Side-chain preferences of an antibody designed against a bacterial toxin

The target is a bacterial toxin, or possibly one domain of it, with the sequence: MKPINWNSDKNVALKIERGVSFEEVLVAISQGALLDVVIHPNEEKYQNQRIFIVRIRGYAYLVPFVETDGEIFLKTVIPSRNATKRYISKGKNNE

Its site spans helices, strands and loops, and mixes hydrophobic side chains with many lysines and arginines. The starting binder is an antibody Fv: VH: QVQLQQSGPRLVRPSQTLSLTCAISGDSVSSKDYAWSWIRQSPSRGLEWLGRTDYYEEWKNEYAVSVKSRITVNPDTSRNQFTLQLNSVTPEDTALYYCARDKMIFFIWIILYWGQGTLVTVSS VL: QSALTQPASVSGSPGQSITISCTGTSSVDDDLVNATWYQQHPDKAPKVLLYYVSYRPSGVSSRFSGSKSGNTASLTISGLQAEDQADYHCSSVLIDDSVVFGGGTKLTVL

In silico complex, binder last:
Amino acid sequence: MKPINWNSDKNVALKIERGVSFEEVLVAISQGALLDVVIHPNEEKYQNQRIFIVRIRGYAYLVPFVETDGEIFLKTVIPSRNATKRYISKGKNNE
Amino acid sequence: QVQLQQSGPRLVRPSQTLSLTCAISGDSVSSKDYAWSWIRQSPSRGLEWLGRTDYYEEWKNEYAVSVKSRITVNPDTSRNQFTLQLNSVTPEDTALYYCARDKMIFFIWIILYWGQGTLVTVSS
Amino acid sequence: QSALTQPASVSGSPGQSITISCTGTSSVDDDLVNATWYQQHPDKAPKVLLYYVSYRPSGVSSRFSGSKSGNTASLTISGLQAEDQADYHCSSVLIDDSVVFGGGTKLTVL
């Protein structure tokens, strides 16, 4: 797998504001909790942007990323109620 | 073709509850592809989204923070409609009220089809 | 105070192009601008022009186009026509699924 990188200041903000981190995304991917990969809806000049959909603690997160030859760069981590409904089982152990 | 038909009183006294109904034809209020919103428009505050109800295995509601303590949006599958109730109104709640159908696009609800609106005046 | 900032008014002559901006406040998810644009003529309900920045519904003229840069979305109207005189609103869906609107832009043609 290519190296996965991110902006460290963004990671600090995510921990404070959303209780989630890019490290948790890495752990989720490594443990088979990558639920899907979709094309980013806003295609622009730098159009290599896609979105990981990952499960973390029973909830689905959208993780936009850019992939180059040398790396995967994670942009942000967004909790999604609608992705949780679509991708995660309705059992009581799901958040 | 979806159609949204609004009904309800056009004059409400301060401190009372504003109630509006939006009847749906051409779709089901419980369709998993759609959600149902209330929006209002006034000269002083422009467009304001008030709340949404959607069905996916169960009903879920989201409300704007500014009205969250006073608002209820209720779906009614038997009549294929949804209602707005806004408690404890003041003259600042005077506005043109719209119901709308939202569509799920890339994991967000986007308001794509608007009713014609109902002007509600709150005054004594 | 609106979470989205639009100019209060813009003007142009028939045949020109104009652009209306919609700028969000700073947030941790500014890479996912999801702006929707509405046109509203007097005494009419808003009508969608573009959703998710640049997607145009069937039946909307290709003279309307959208783009983004950072947390600013832009609506461009090319080949301006008299019937384009209207109010234009942007909206965005926030991370908690709530919807915010800009203050609106009055477009005057001529």

Binder residues carry the prefix H: or L: for the heavy or light chain, target residues carry none, and numbering is sequential along each chain. All structures and outcomes are computed predictions, not laboratory measurements. Each mutant is built on the running best, initially the starting design, and compared with it.

In H:E57D/L:L32H, the original glutamate forms a salt bridge with K90, while the leucine has no steady partner. The pair is predicted to be harmless but no help, so the starting design stays. The shorter aspartate touches K90 without the bridge, and the histidine only grazes R18 and I78. A new bridge from L:D29 to R18 may offset the loss.

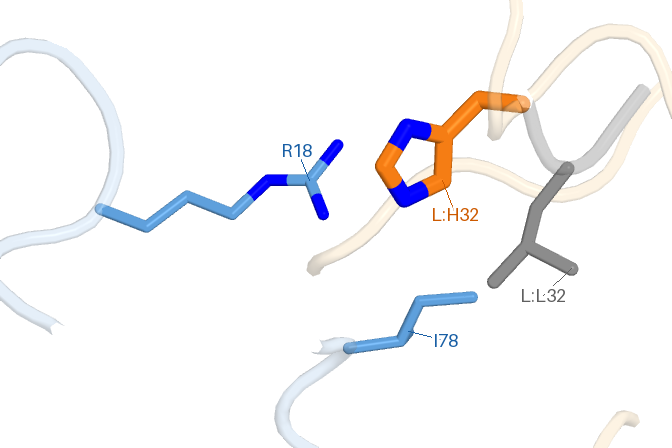
L:L32H near R18 and I78, with the old binder overlaid on the new pose, the old side chain gray, the new one orange and target residues blue. Only one of the repeated predictions is pictured each time, with dashes for its possible hydrogen bonds; the text counts only contacts that most of the models share.

H:K60D reverses the charge of a CDR-H2 lysine that lightly brushes K85. This mutant ranks higher and becomes the running best. The aspartate forms salt bridges with both R81 and K85, so the change probably turns repulsion from this basic patch into attraction.

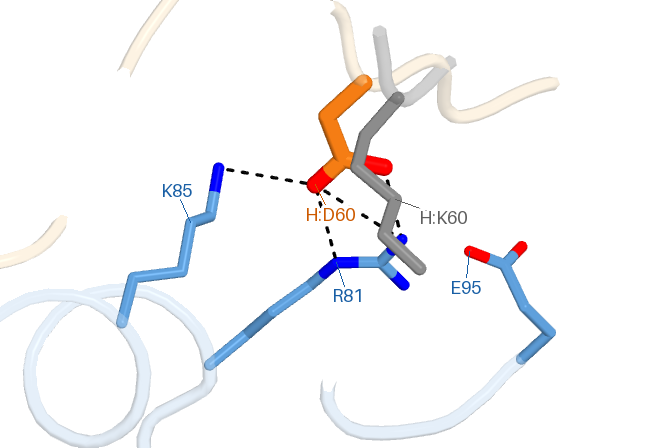
H:K60D with target residues R81, K85 and E95.

H:E58S/H:M104W alters a glutamate with no lasting contact and a CDR-H3 methionine resting against N82. The result is a poorer predicted binder and is set aside. The serine makes no steady contact either, while the tryptophan reaches both N82 and R86. Its bulk may fit awkwardly, but the contacts do not explain the decline.

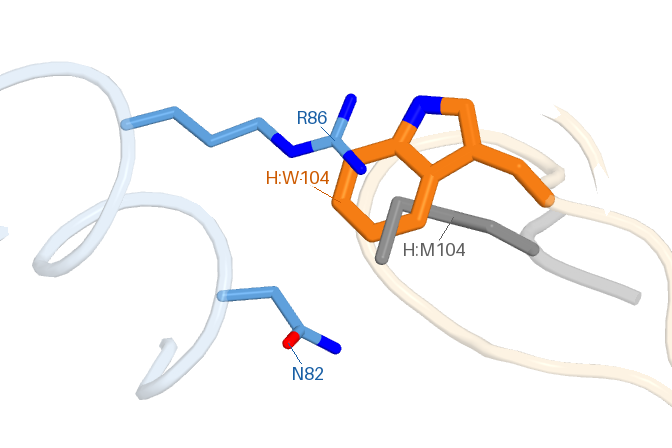
H:M104W with target residues N82 and R86.

H:M104L/L:L32Y changes the same methionine beside N82, together with the unengaged CDR-L1 leucine. The combination is predicted to be helpful, and both changes are carried forward. H:L104 meets N82 and R86, as tryptophan does but with less bulk, and L:Y32 lies against I78. Nearby, H:W109 gains contact with N82. Better packing is a plausible cause, though neither change can be credited alone.

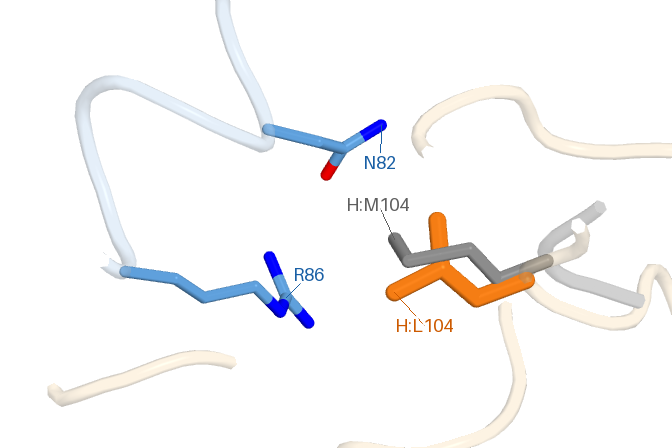
H:M104L with target residues N82 and R86.

H:D60I/L:D97T replaces the aspartate bridging R81 and K85 and a CDR-L3 aspartate at the fringe of R81. The mutant ranks far lower and is dropped. The threonine contacts R81, but the isoleucine merely skims the two basic residues. Given the effect of H:K60D alone, the lost salt bridges are the likeliest cause.

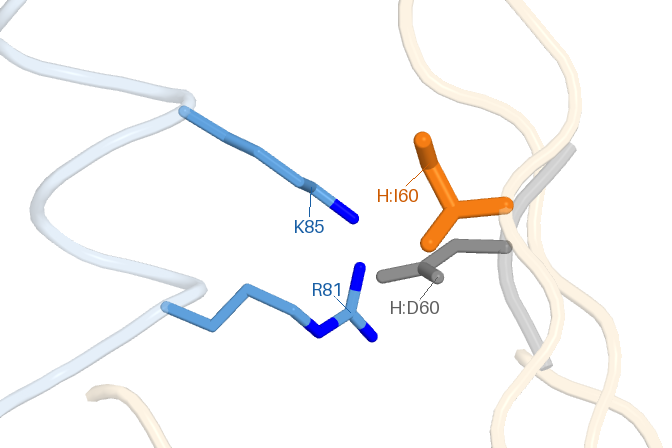
H:D60I with target residues R81 and K85.

H:F106G/L:V33G removes a CDR-H3 ring lying against V38, P41 and I51, along with a CDR-L1 valine that has a backbone hydrogen bond to Y46. It is a better predicted binder and takes over as the running best. The glycines hardly meet the target, but L:Y32 gains a backbone hydrogen bond to H40, and L:V28 settles against A13 and E17. Extra room or flexibility may let CDR-L1 seat better, with L:Y32 touching I51 as the removed ring did.

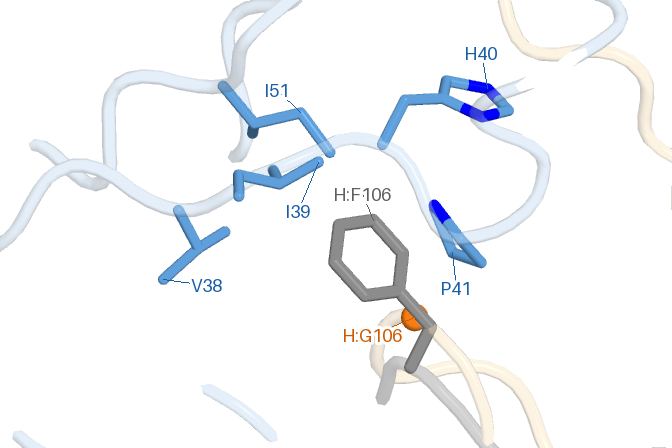
H:F106G with target residues V38, H40, P41 and I51.

H:F107Y/L:A35F adds a hydroxyl to a ring nestled among I53, L62, N82, A83 and Y87, and enlarges an alanine with no steady target contact. It ranks about level with the running best, which is retained. The tyrosine keeps the ring's contacts and adds a hydrogen bond to Y87, while L:F35 remains unengaged. The new bond may only repay the cost of taking the hydroxyl out of water.

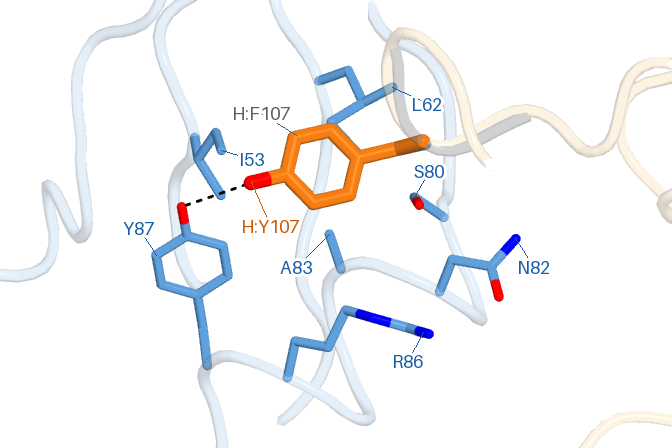
H:F107Y among target residues I53, L62, N82, A83 and Y87.

L:D31Y/L:D97G replaces an aspartate that bridges to K10 and leans on K75, and another that just brushes R81 and N82. The pair is predicted to be harmful and is not kept. Neither new residue holds a contact, and L:Y32 loses its bond to H40 and its packing against I51 and P64. L:D31 may therefore help anchor the loop.

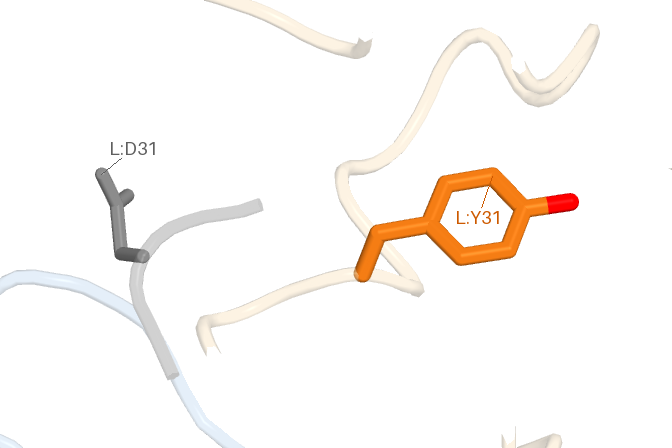
L:D31Y, with the old binder overlaid on the new pose and no target residue close enough to draw.

L:D31Y/L:Y52R again removes the partner of K10, this time with a CDR-L2 tyrosine that covers H40 and P41 and has a backbone hydrogen bond to N42. The mutant ranks lower, leaving the running best in place. Here L:Y31 spreads over H40, P41, I51, L62, P64 and I78, but L:Y32 loses its H40 bond and its hold on I51 and L62. The two rings appear to compete for one surface, and the arginine makes only glancing contacts.

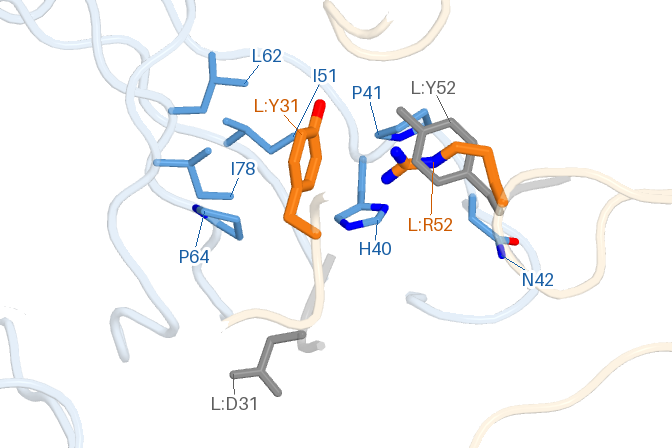
L:D31Y/L:Y52R with H40, P41, N42, I51, L62, P64 and I78, the old binder overlaid on the new pose.

L:V28D/L:S54K puts charges in place of a valine against A13 and E17 and a serine hydrogen-bonded to N42. This is a poorer predicted binder and is discarded. The aspartate bridges to R18 but sits close to the like-charged E17, and the lysine scarcely reaches N42. That repulsion and the loss of hydrogen bonds to N42 and H40 could each contribute.

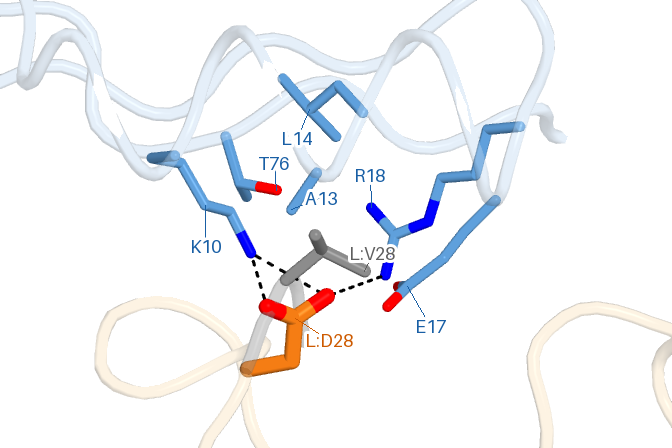
L:V28D with target residues K10, A13, E17 and R18.

L:Y32R/L:Y55W exchanges the tyrosine touching H40, I51, L62, P64 and I78, and another resting on N42. Together the changes are predicted to be harmful, and neither is adopted. The arginine keeps only I78, while the tryptophan makes slight contact with N42. A flexible, charged chain is probably a poor substitute for a ring on this largely nonpolar surface.

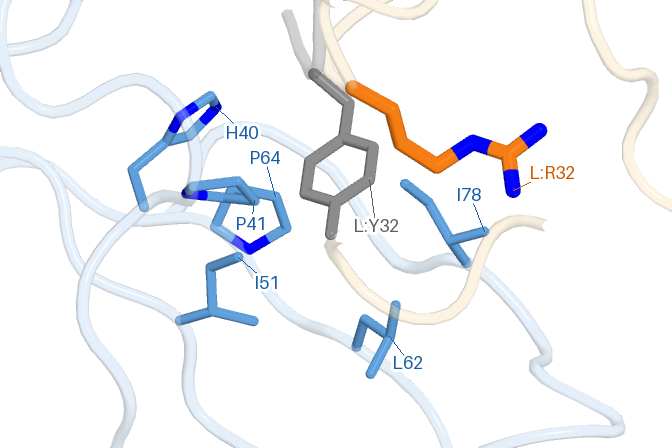
L:Y32R with target residues H40, I51, L62, P64 and I78.

L:Y32I/L:G33I puts isoleucines in place of that same tyrosine at position 32 and the adjacent glycine, which grazes Y46. It ranks lower and is set aside. L:I32 has no steady contact, and L:I33 only brushes I78. These branched side chains probably lack the ring's reach and may restrict the loop, so hydrophobicity alone seems insufficient.

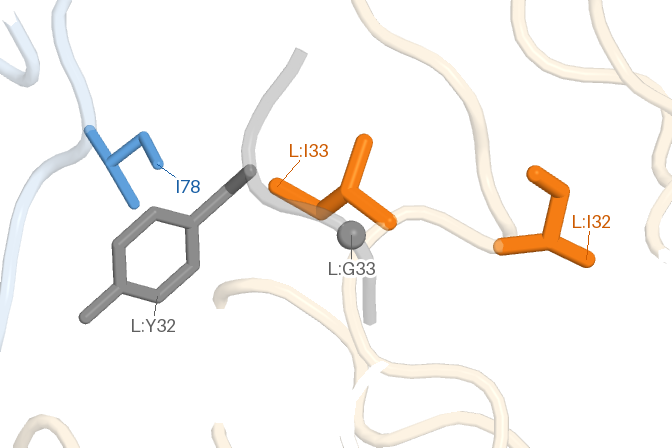
L:Y32I/L:G33I near I78, with the old binder overlaid on the new pose.

L:V28D/L:N34S changes the valine beside A13 and E17 along with an asparagine that has no stable partner. The pair is predicted to be harmless, with no gain, and the running best stands. This time the aspartate bridges to K10 and hydrogen-bonds to T76, perhaps compensating for the lost bond between L:Y32 and H40. Aspartate at position 28 thus seems tolerable in some settings.

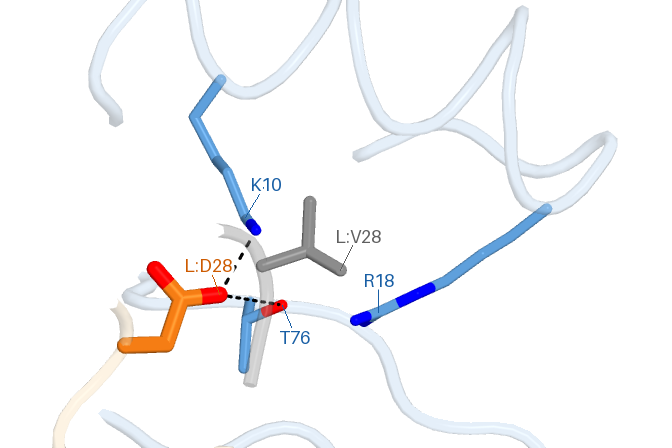
L:V28D with K10, R18 and T76, the old binder overlaid on the new pose.

H:Y56D/H:F107N removes a tyrosine that lies along K85 and R86 and hydrogen-bonds to K92, plus the phenylalanine among I53, L62, N82, A83 and Y87. It is a far poorer predicted binder and is rejected. The aspartate finds a salt bridge with K90, but the asparagine retains only A83 and the backbone bond to N82. Lost aromatic packing probably explains the fall, although the two positions cannot be separated.

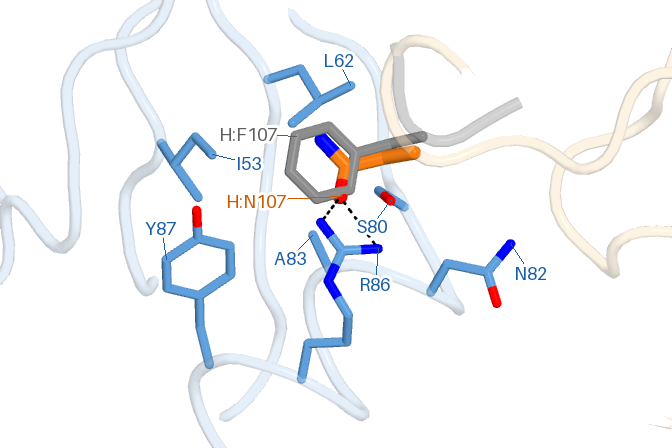
H:F107N with target residues I53, L62, N82, A83 and Y87.

H:G106E/H:W109Q replaces a glycine that skims P41 and L62 and a tryptophan that both presses against and hydrogen-bonds to N82. The mutant ranks far lower and is not kept. The glutamate contacts V38 and P41, but the glutamine has no steady partner, and the backbone bonds from H:F107 to N82 and L:Y32 to H40 disappear. A charge on nonpolar surface, the missing tryptophan or both may unsettle the two loops.

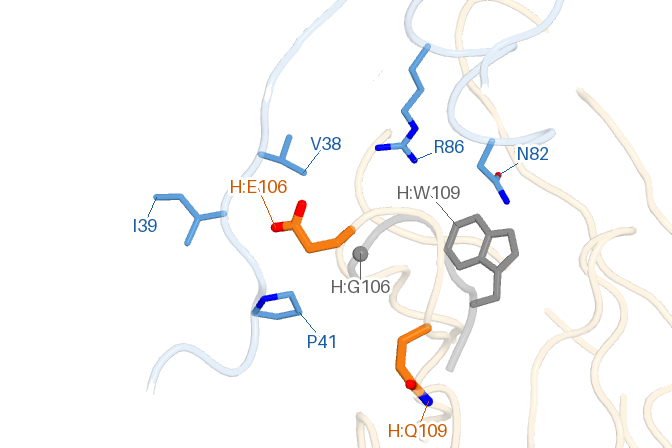
H:G106E/H:W109Q with target residues V38, P41, N82 and R86.

The overall best design carries H:K60D/H:M104L/H:F106G/L:L32Y/L:V33G. It ranks far higher than the start, and its interface is predicted with confidence. Its sequence is: VH: QVQLQQSGPRLVRPSQTLSLTCAISGDSVSSKDYAWSWIRQSPSRGLEWLGRTDYYEEWDNEYAVSVKSRITVNPDTSRNQFTLQLNSVTPEDTALYYCARDKLIGFIWIILYWGQGTLVTVSS VL: QSALTQPASVSGSPGQSITISCTGTSSVDDDYGNATWYQQHPDKAPKVLLYYVSYRPSGVSSRFSGSKSGNTASLTISGLQAEDQADYHCSSVLIDDSVVFGGGTKLTVL

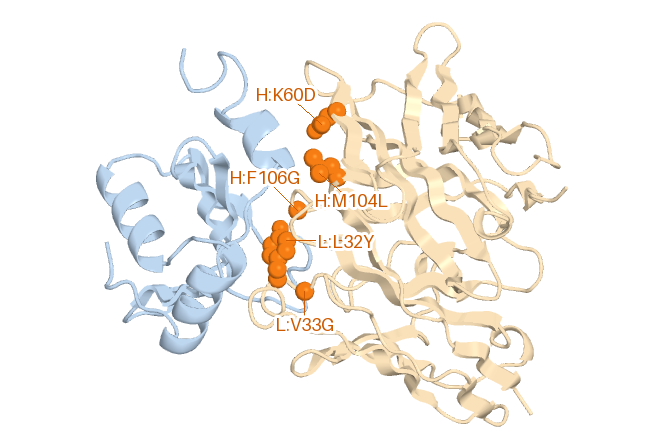
The whole final complex, with the target pale blue, the binder pale orange and side chains that differ from the start as orange spheres.

Against this target, the predictions favor aromatic rings on the hydrophobic surface and acidic side chains facing the basic residues around it. Phenylalanine or tyrosine suits H:107, among I53, L62, A83 and Y87, and tyrosine suits L:32, across H40, I51, L62, P64 and I78. Aspartate at H:60, paired with R81 and K85, is the only preference isolated by a single change. H:D54 and L:D31 add salt bridges to K85 and K10.

On the less direct evidence of paired changes, the predictions also favor leucine at H:104 and glycines at H:106 and L:33. They favor keeping H:W109 against N82, H:Y56 along K85 and R86, and L:Y52 and L:S54 by the loop from H40 to N42. Changes to avoid are those that take the charge from H:60, strip the ring from H:107 or L:32, or add bulk at L:31, L:33 or H:106 that could displace L:Y32.